# Swapping antibody side chains against a DUF5678 domain-containing protein

The target is a DUF5678 domain-containing protein: MEKEISEKELEELDKETELDEEWLSEHFDELAREHPGEHAAVIDRKPVAFGRDFSEAYNKAKRKFPDRAPLMTYIPKKGDELLLV

The starting antibody Fv, numbered sequentially along each chain: VH: EVQLQESGPSLVKPSQTLSLTCSVTGDSITSRSWSWIRKFPGNKLEYMGYIFKNGKTYYHPSLKSRISITRDTSKNQHYLQLSSVTTEDTATYYCANRRGEYWGEGTLVTVSA VL: DIVLTQSPATLSVTPGDSVSLSCRASQSIGYALHWYQQKSHESPRLLIKYVLLRESGIPSRFSGSGSGTDFTLSINSVETEDFGMYFCQQSMKLPYTFGGGTKLEIK

Co-folded model of the target and the binder:
């Protein structure tokens, strides 16, 4: 069977991404204490990988879960709020 | 039919707080996530932040010290406050749902002495 | 932040031409790429979500393609109502970001 991205799969991706974003909003302070200055990959409301940059975190997540689309975010260090733009 | 309408002052002085209201009809604001977006002169669009269905927020990191997004579920409204504004905050401000399917008409806010 | 680079900045065409607008992401974003149209004095309008899904009411002359880092919005046989700005937007990495836009204008 040919693999095609279906409308249902894309709608599910959007719903899962929203849940992961809500999870992130609730846990961001904890992540900032434990992983300042790192990038995080989030799948199923869990941080599944961290890295020094986007690519490291993303690739770690893709190795663990090759068929999943992670939510990606930078975790600021103290004072980074003014410099993230 | 979901409809959004922004309201608030069109002129704000530097150092003041910009306050805008998004009024939503046609759906409950707890059934969706909502965002504030602004368009600067020169056509640059920026997501400012989001309020999720559960009421938690996410803010653009460059705005986190100055921004507040809140809601009043009984009025079916959500709100933007941006403190300590400068002329660089002059933009057209939009509210939208997170998926970008519905947008308000936008309101130009000019920050000028 | 994920930077989305749109090209060309301006595209001058005659109604009836077919065109392609490019959006390139600084990092892989899979299928999390969306296209908006904004005409003068209007709010942005979502055209296509997740590369491929036309929104309700969007004419079939609009289509999207690509994945990963390179994405294209195609307009077959441009009509006069199509002139305006086109933006891509990504939703894989917070904060969401927009591209700088392509202006589609009459030649």
């Amino acid at each position: 069977m040919e693999k095609e991205i279906s409308e249902k799969e894309l709608e599910e991706l959007d719903k899962e991404t929203e849940l992961d974003e809500e999870w992130l909003s609730e846990h961001f302070d904890e992540l900032a204490r434990e992983h300042p200055g790192e990038h995080a990959a989030v799948i199923d409301r869990k941080p599944v990988a961290f890295g020094r940059d986007f690519s490291e975190a993303y690739n770690k997540a893709k190795r663990k879960f090759p068929d999943r689309a992670p939510l990606m975010t930078y975790i600021p260090k103290k004072g980074d709020e003014l410099l993230l733009v | 039919e979901v409809q959004l309408q922004e309201s608030g002052p069109s002129l704000v002085k530097p150092s003041q707080t910009l306050s805008l209201t998004c009024s939503v009809t046609g759906d409950s604001i707890t059934s969706r996530s909502w965002s504030w977006i602004r368009k600067f002169p020169g056509n640059k669009l920026e997501y400012m932040g989001y309020i999720f269905k559960n009421g938690k927020t996410y803010y653009h990191p460059s705005l986190k010290s100055r921004i507040s997004i809140t809601r009043d579920t009984s009025k079916n409204q959500h709100y933007l406050q941006l403190s300590s504004v400068t002329t660089e905050d002059t933009a057209t401000y939009y509210c939208a749902n997170r998926r970008g399917e519905y947008w308000g008409e936008g309101t130009l806010v000019t920050v000028s002495a | 932040d994920i930077v989305l680079t749109q090209s060309p900045a301006t595209l001058s065409v005659t109604p009836g031409d077919s065109v392609s607008l490019s959006c390139r992401a600084s990092q892989s974003i899979g299928y999390a790429l969306h296209w908006y149209q904004q005409k003068s004095h209007e709010s942005p309008r979502l055209l296509i979500k997740y590369v491929l899904l036309r929104e309700s009411g969007i004419p079939s002359r609009f289509s999207g393609s690509g994945s990963g880092t390179d994405f294209t919005l195609s307009i077959n046989s441009v009509e006069t109502e199509d002139f305006g700005m086109y933006f891509c937007q990504q939703s894989m990495k917070l904060p969401y970001t927009f591209g700088g836009g392509t202006k589609l204008e009459i030649k």

All structures and outcomes here come from computational prediction, not from laboratory measurement.

## Round 1: heavy Phe52 to Met, light Tyr50 to Lys

What happens when CDR-H2 and CDR-L2 each trade a ring for a flexible chain?

Result: The modelled interaction gets much weaker. Heavy Phe52 lies against the target's Glu21, Glu22 and Ser25, whereas Met meets Phe28 in a shifted pose. Light Lys50 hydrogen-bonds to target Thr17 and stays beside Asp14, but gives up Tyr's contacts with Leu10 and Leu13. Either loss of surface could be responsible, and the starting design remains the parent.

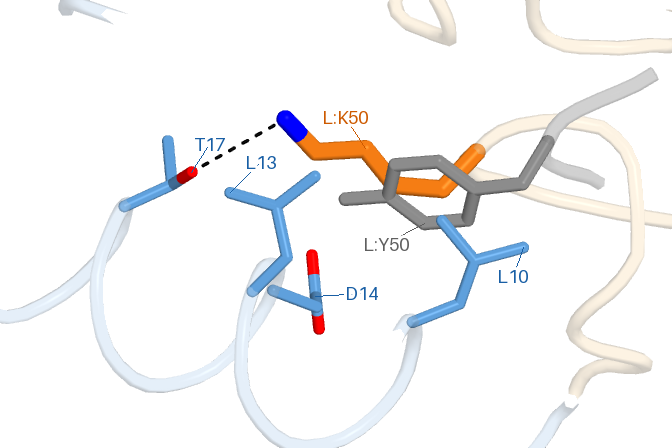
Light Tyr50 to Lys near target Leu10, Leu13, Asp14 and Thr17, with the old side chain gray, the new one orange and target residues blue. Each close-up shows one of several predicted models, with close polar atoms joined by dashes; the text counts only contacts that most of the models share.

## Round 2: light Tyr50 to Phe, light Lys93 to Ile

Does removing a CDR-L2 hydroxyl and a CDR-L3 charge matter?

Result: Predicted affinity is about the same, so the parent stays. Phe50 loses the hydrogen bond to target Asp14 but still covers Leu10, Leu13 and Asp14, suggesting that the hydroxyl is dispensable. Ile93, like Lys, touches the target's nonpolar Phe54 and Met72.

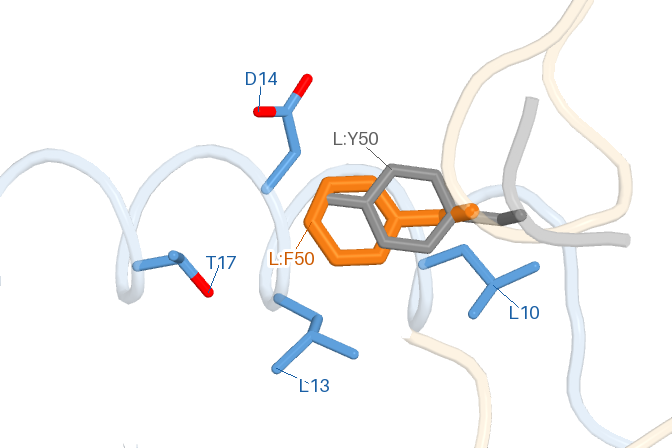
Light Tyr50 to Phe beside target Leu10, Leu13, Asp14 and Thr17.

## Round 3: light Tyr31 to Phe, light Tyr50 to Arg

How does Arg in CDR-L2 fare alongside Phe in CDR-L1?

Result: The design ranks level with the parent and is set aside. In a shifted pose, Arg50 loses target Leu13 but keeps Leu10, forms a salt bridge with Asp14 and hydrogen-bonds to Thr17, which may compensate for the ring. Phe31 retains target Ile5 and Leu10 and adds Glu2.

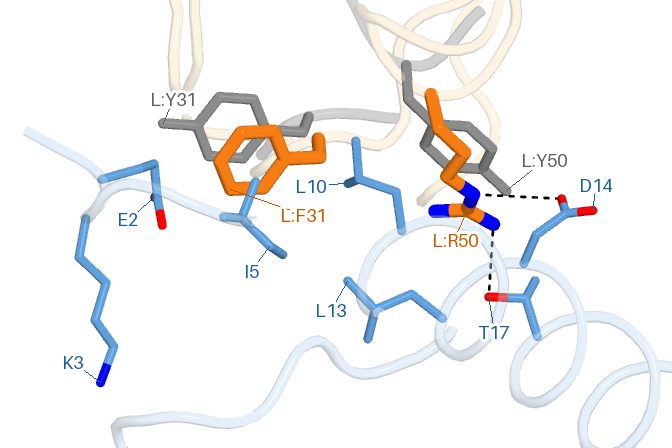
Light Tyr50 to Arg and Tyr31 to Phe, with target Ile5, Leu10, Asp14 and Thr17.

## Round 4: heavy Lys56 to Pro, light Gln27 to Lys

What if CDR-H2 loses a lysine while CDR-L1 gains one?

Result: These swaps are expected to reduce affinity and are dropped. The pose moves, and heavy Pro56 meets target Phe28 where Lys touched Glu26. Light Lys27 has no lasting contact, whereas Gln rested on target Phe54. Removing a positive charge beside an acidic helix may contribute, as may proline's rigidity.

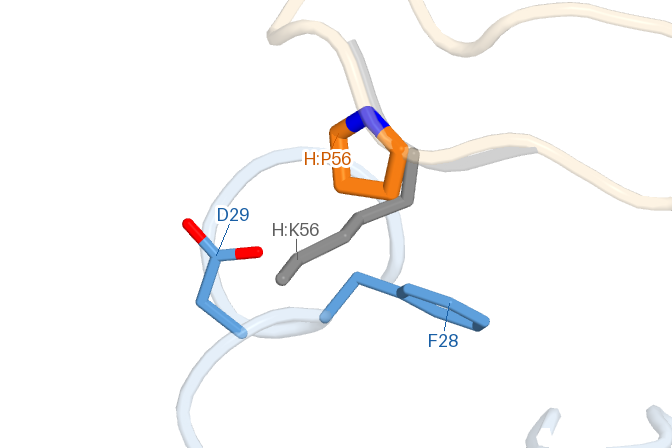
Heavy Lys56 to Pro near target Phe28 and Asp29, with the old binder overlaid on the new pose.

## Round 5: heavy Phe52 to Leu, light Gln27 to Leu

Can leucine serve in both CDR-H2 and CDR-L1?

Result: The pair ranks far worse and is discarded. The model finds no reliable placement for the binder, so new contacts cannot explain the outcome. As in round 1, the heavy Phe52 ring is missing from the target helix around Ser25, although light Leu27 could share the blame.

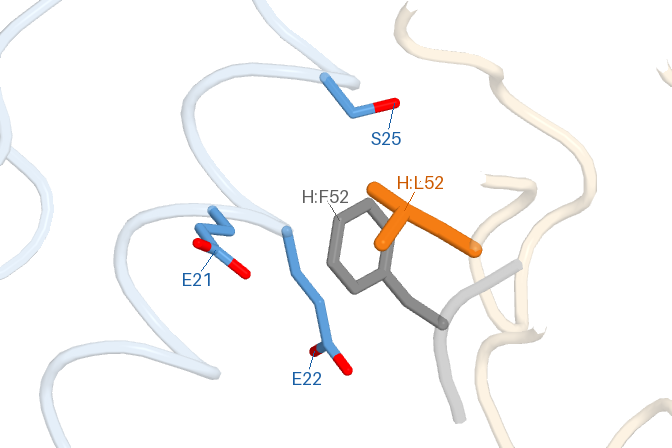
Heavy Phe52 to Leu, with target Glu21, Glu22 and Ser25.

## Round 6: light Gln27 to Ser, light Tyr31 to Phe

What comes of trimming two CDR-L1 side chains?

Result: The modelled interaction hardly changes, and the parent stands. Ser27 still reaches target Phe54, and Phe31 still covers Ile5 and Leu10. Those nonpolar partners apparently need neither the amide nor the Tyr hydroxyl.

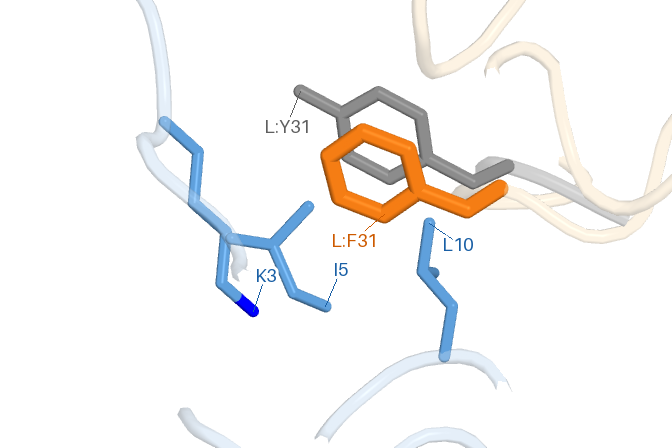
Light Tyr31 to Phe beside target Lys3, Ile5 and Leu10.

## Round 7: light Leu52 to Tyr, light Lys93 to Met

What do a CDR-L2 ring and an uncharged CDR-L3 chain do together?

Result: This design is predicted to bind more tightly and becomes the parent. Light Leu52 has no lasting contact, but the longer Tyr reaches target Glu2 and Lys3 and hydrogen-bonds to the Glu2 backbone. Met93 keeps target Phe54 and Met72 and adds Thr73. Ile93 brought no gain in round 2, so losing the charge is probably not the whole explanation.

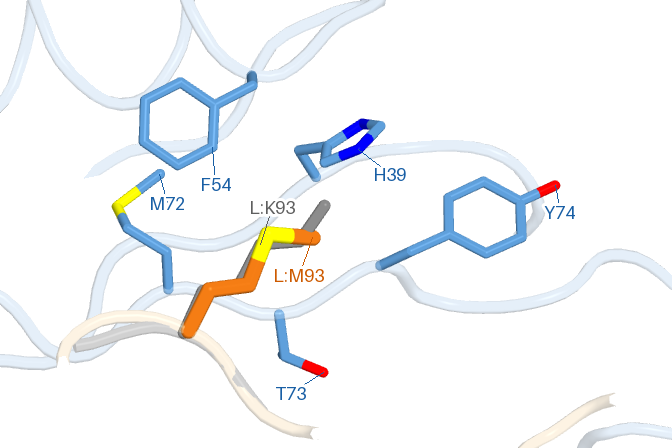
Light Lys93 to Met among target His39, Phe54, Met72, Thr73 and Tyr74.

## Round 8: light Tyr31 to Arg, light Met92 to Glu

How does the interface respond to new charges in CDR-L1 and CDR-L3?

Result: The modelled interaction gets weaker, and neither swap is kept. Arg31 stays on target Ile5 and gains a salt bridge with Glu2. Glu92 preserves the backbone hydrogen bond to target Met72 but loses Phe54 and Tyr58. A carboxylate probably suits those rings less well than Met does.

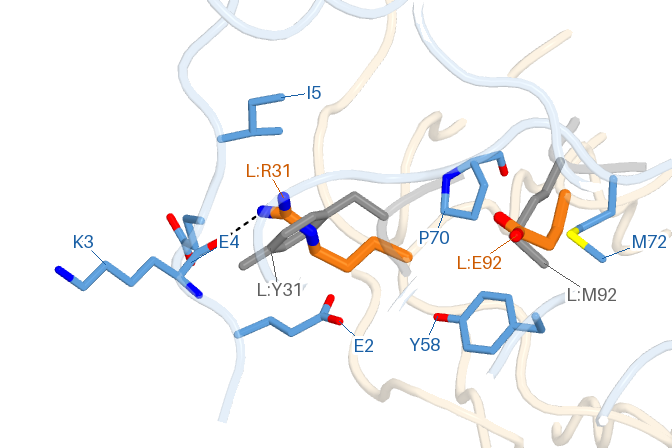
Light Met92 to Glu and Tyr31 to Arg, with target Glu2, Ile5, Tyr58 and Met72.

## Round 9: heavy Arg32 to Asn, light Pro95 to Leu

Do CDR-H1 and CDR-L3 positions that lack lasting target contacts matter?

Result: The pair is expected to enhance affinity, and both swaps carry forward. Neither new residue holds a contact, so any effect is presumably indirect, perhaps through loop shape. Elsewhere, heavy Phe52 trades target Glu21 and Glu22 for Phe28, and heavy Lys53 pairs with Glu22. Similar changes accompany round 4, so they do not explain the gain alone.

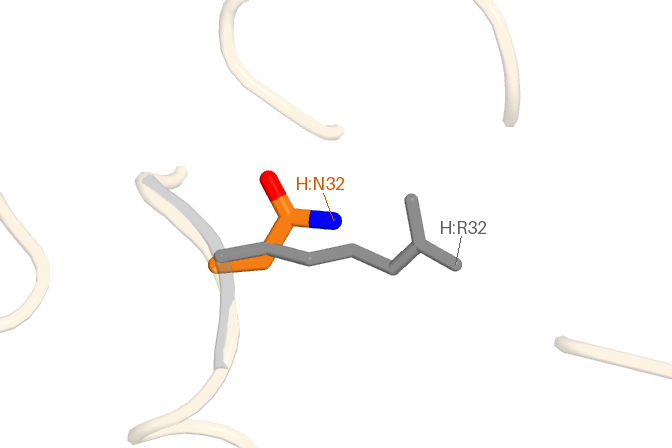
Heavy Arg32 to Asn, with the old binder overlaid on the new pose and no target residue close enough to draw.

## Round 10: heavy Arg98 to Lys, light Tyr96 to Lys

What follows from placing a lysine in each CDR3?

Result: The design ranks better and takes over as the parent. Heavy Arg98 pairs with target Glu21, while Lys pairs with both Glu18 and Glu21. Light Lys96 gives up Tyr's hydrogen bond and only grazes Glu21. Heavy Arg99 also gains a salt bridge with target Glu18. Better charge matching along this acidic helix is a plausible cause, though neither swap is tested alone.

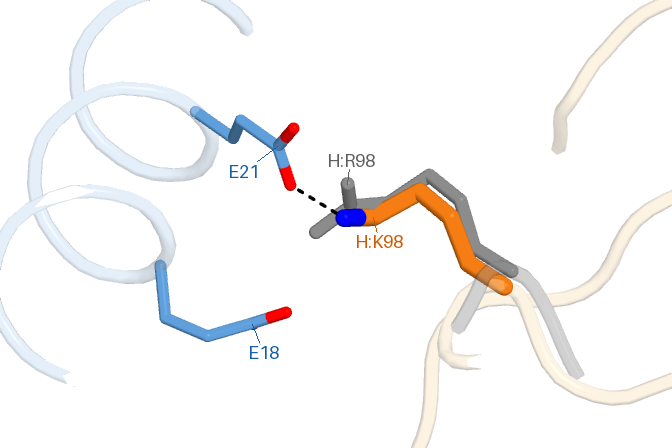
Heavy Arg98 to Lys facing target Glu18 and Glu21.

## Round 11: light Tyr31 to Phe, light Met93 to Trp

How does Phe in CDR-L1 combine with a large CDR-L3 ring?

Result: Weaker binding is predicted, so the parent is retained. The contacts offer no explanation: position 31 still touches target Ile5 and Leu10, and position 93 still touches Phe54. Phe31 appears tolerated in rounds 3 and 6, which casts some suspicion on Trp's bulk.

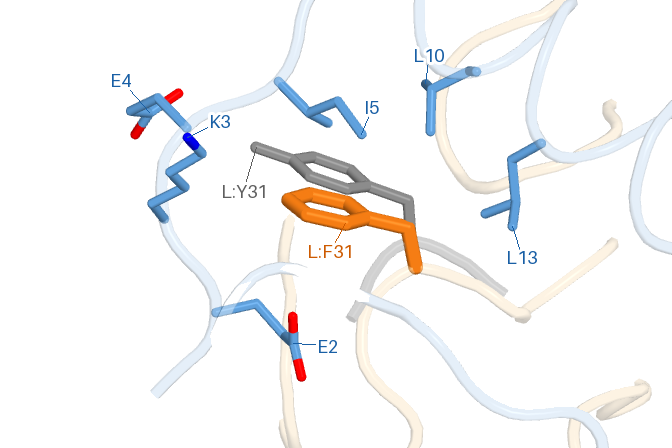
Light Tyr31 to Phe near target Ile5, Leu10 and Leu13.

## Round 12: heavy Phe52 to Gly, light Leu53 to Trp

What if a ring leaves CDR-H2 and another enters CDR-L2?

Result: Affinity is expected to fall sharply, and the swaps are dropped. Heavy Gly52 loses target Ser25 and Phe28, and nearby heavy Lys56 and Tyr58 lose their links to target Asp29, Phe28 and Thr73. Light Trp53 keeps Leu's contacts with target Glu7, Leu10 and Glu11 and adds a hydrogen bond to Glu7. The missing Phe is the likelier cause.

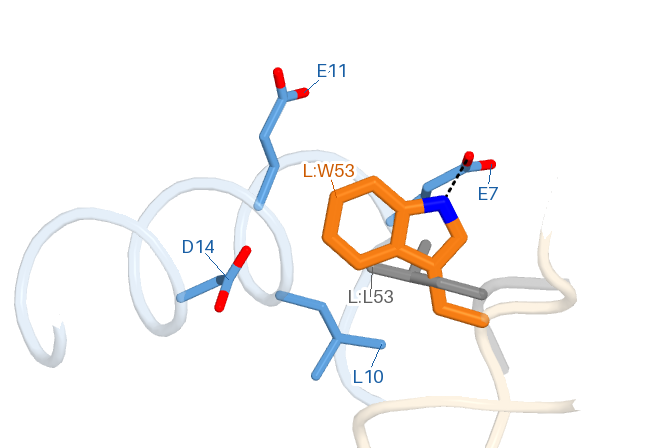
Light Leu53 to Trp beside target Glu7, Leu10, Glu11 and Asp14.

## Round 13: heavy Ile51 to Trp, heavy Phe52 to Ile

What happens when the CDR-H2 ring moves back one position?

Result: The design ranks worse and is not kept. Trp51, like the Ile it replaces, has no lasting target contact. Ile52 touches target Glu22 and Ser25 but misses Phe28, and heavy Tyr58 loses target Phe28 and Thr73. A branched side chain seems an incomplete substitute for the flat ring.

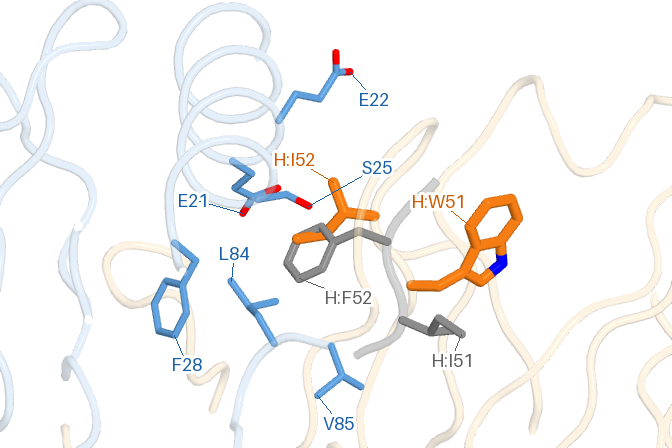
Heavy Phe52 to Ile and Ile51 to Trp, with target Glu22, Ser25, Phe28 and Val85.

## Round 14: heavy Arg99 to Lys, light Met92 to Trp

How do a smaller CDR-H3 cation and a bulkier CDR-L3 residue fare?

Result: The pair is predicted to bind more weakly, leaving the parent in place. Heavy Lys99 keeps the salt bridges to target Asp14 and Glu18 but lacks Arg's close fit against Glu18, and heavy Lys98 loses its Glu18 pairing. Light Trp92 retains target Phe54 and Tyr58 and adds side-chain contact with Met72. The loss may lie around Glu18, though Trp's size could also matter.

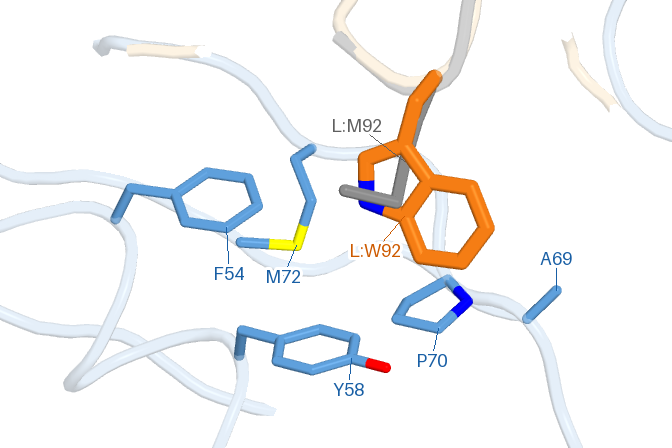
Light Met92 to Trp among target Phe54, Tyr58, Pro70 and Met72.

## Round 15: light Met92 to Leu, light Met93 to Leu

Can leucines replace the neighboring CDR-L3 methionines?

Result: Predicted affinity is essentially unchanged, and the methionines stay. Both leucines touch target Phe54 and Met72. Leu92 loses target Tyr58 but keeps the backbone hydrogen bond to Met72. This patch seems to accept other nonpolar chains of similar size.

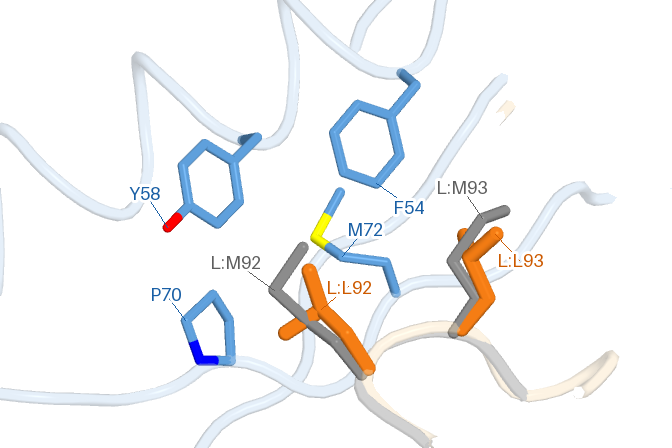
Light Met92 to Leu and Met93 to Leu, with target Phe54, Tyr58, Pro70 and Met72.

## Round 16: heavy Gly55 to Leu, light Met92 to Phe

What does extra nonpolar bulk do in CDR-H2 and CDR-L3?

Result: The design ranks about even with the parent, which is kept. Heavy position 55 has no lasting contact before or after. Light Phe92 preserves target Phe54, Tyr58 and the Met72 backbone bond while also resting against Met72, so a ring appears to fit without adding much.

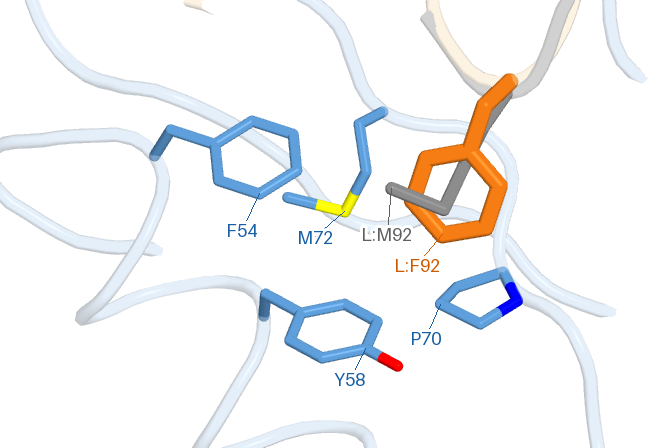
Light Met92 to Phe beside target Phe54, Tyr58, Pro70 and Met72.

## Round 17: light Tyr50 to Asp, light Leu94 to Arg

What is the effect of an acid in CDR-L2 and a base in CDR-L3?

Result: The modelled interaction becomes far weaker, and both swaps are rejected. The pose shifts, and Asp50 loses target Leu10 and Leu13 while sitting near Asp14, where like charges probably repel. Arg94 loses target Glu21 but keeps Leu24, Phe28, Thr73 and the Met72 backbone bond, bringing a charge into largely nonpolar surroundings. Both could hurt.

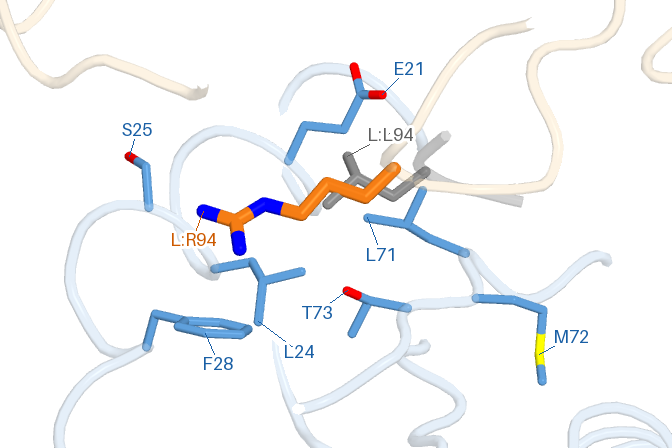
Light Leu94 to Arg among target Glu21, Leu24, Phe28, Met72 and Thr73.

## What this target wants from a binder

The best design comes from round 10. It ranks far better than the start and has a confidently modelled interface. It carries heavy Arg32 to Asn and Arg98 to Lys, with light Leu52 to Tyr, Lys93 to Met, Pro95 to Leu and Tyr96 to Lys.

Its sequence: VH: EVQLQESGPSLVKPSQTLSLTCSVTGDSITSNSWSWIRKFPGNKLEYMGYIFKNGKTYYHPSLKSRISITRDTSKNQHYLQLSSVTTEDTATYYCANKRGEYWGEGTLVTVSA VL: DIVLTQSPATLSVTPGDSVSLSCRASQSIGYALHWYQQKSHESPRLLIKYVYLRESGIPSRFSGSGSGTDFTLSINSVETEDFGMYFCQQSMMLLKTFGGGTKLEIK

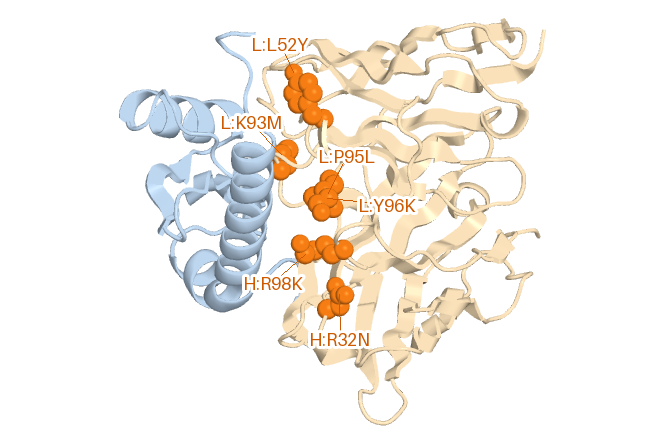
The final complex, with the target pale blue, the binder pale orange and side chains that differ from the start as orange spheres.

The predictions favor positive charges along the target's acidic helices: heavy Lys98 and Arg99 and light Lys49 around target Asp14, Glu18 and Glu21, and heavy Lys53 and Lys56 at target Glu22 and Asp29.

They also favor nonpolar cover. Heavy Phe52 lies on target Ser25 and Phe28, and every design replacing it ranks worse. Light 50 suits Tyr or Phe over target Leu10 and Leu13, with Arg tolerated, and light 31 suits a ring over target Ile5 and Leu10. Near target Phe54, light 92 accepts Met, Leu or Phe, and light 93 a medium-sized nonpolar chain. Light Leu94 fits against target Leu24 and Phe28, and the backbones of light 92 and 94 hydrogen-bond to target Met72.

Because every swap comes paired, individual effects remain inferences. With that caution, the predictions favor avoiding acids at light 50 and 92, Trp at light 92 or 93, Arg at light 94, and any loss of the heavy Phe52 ring.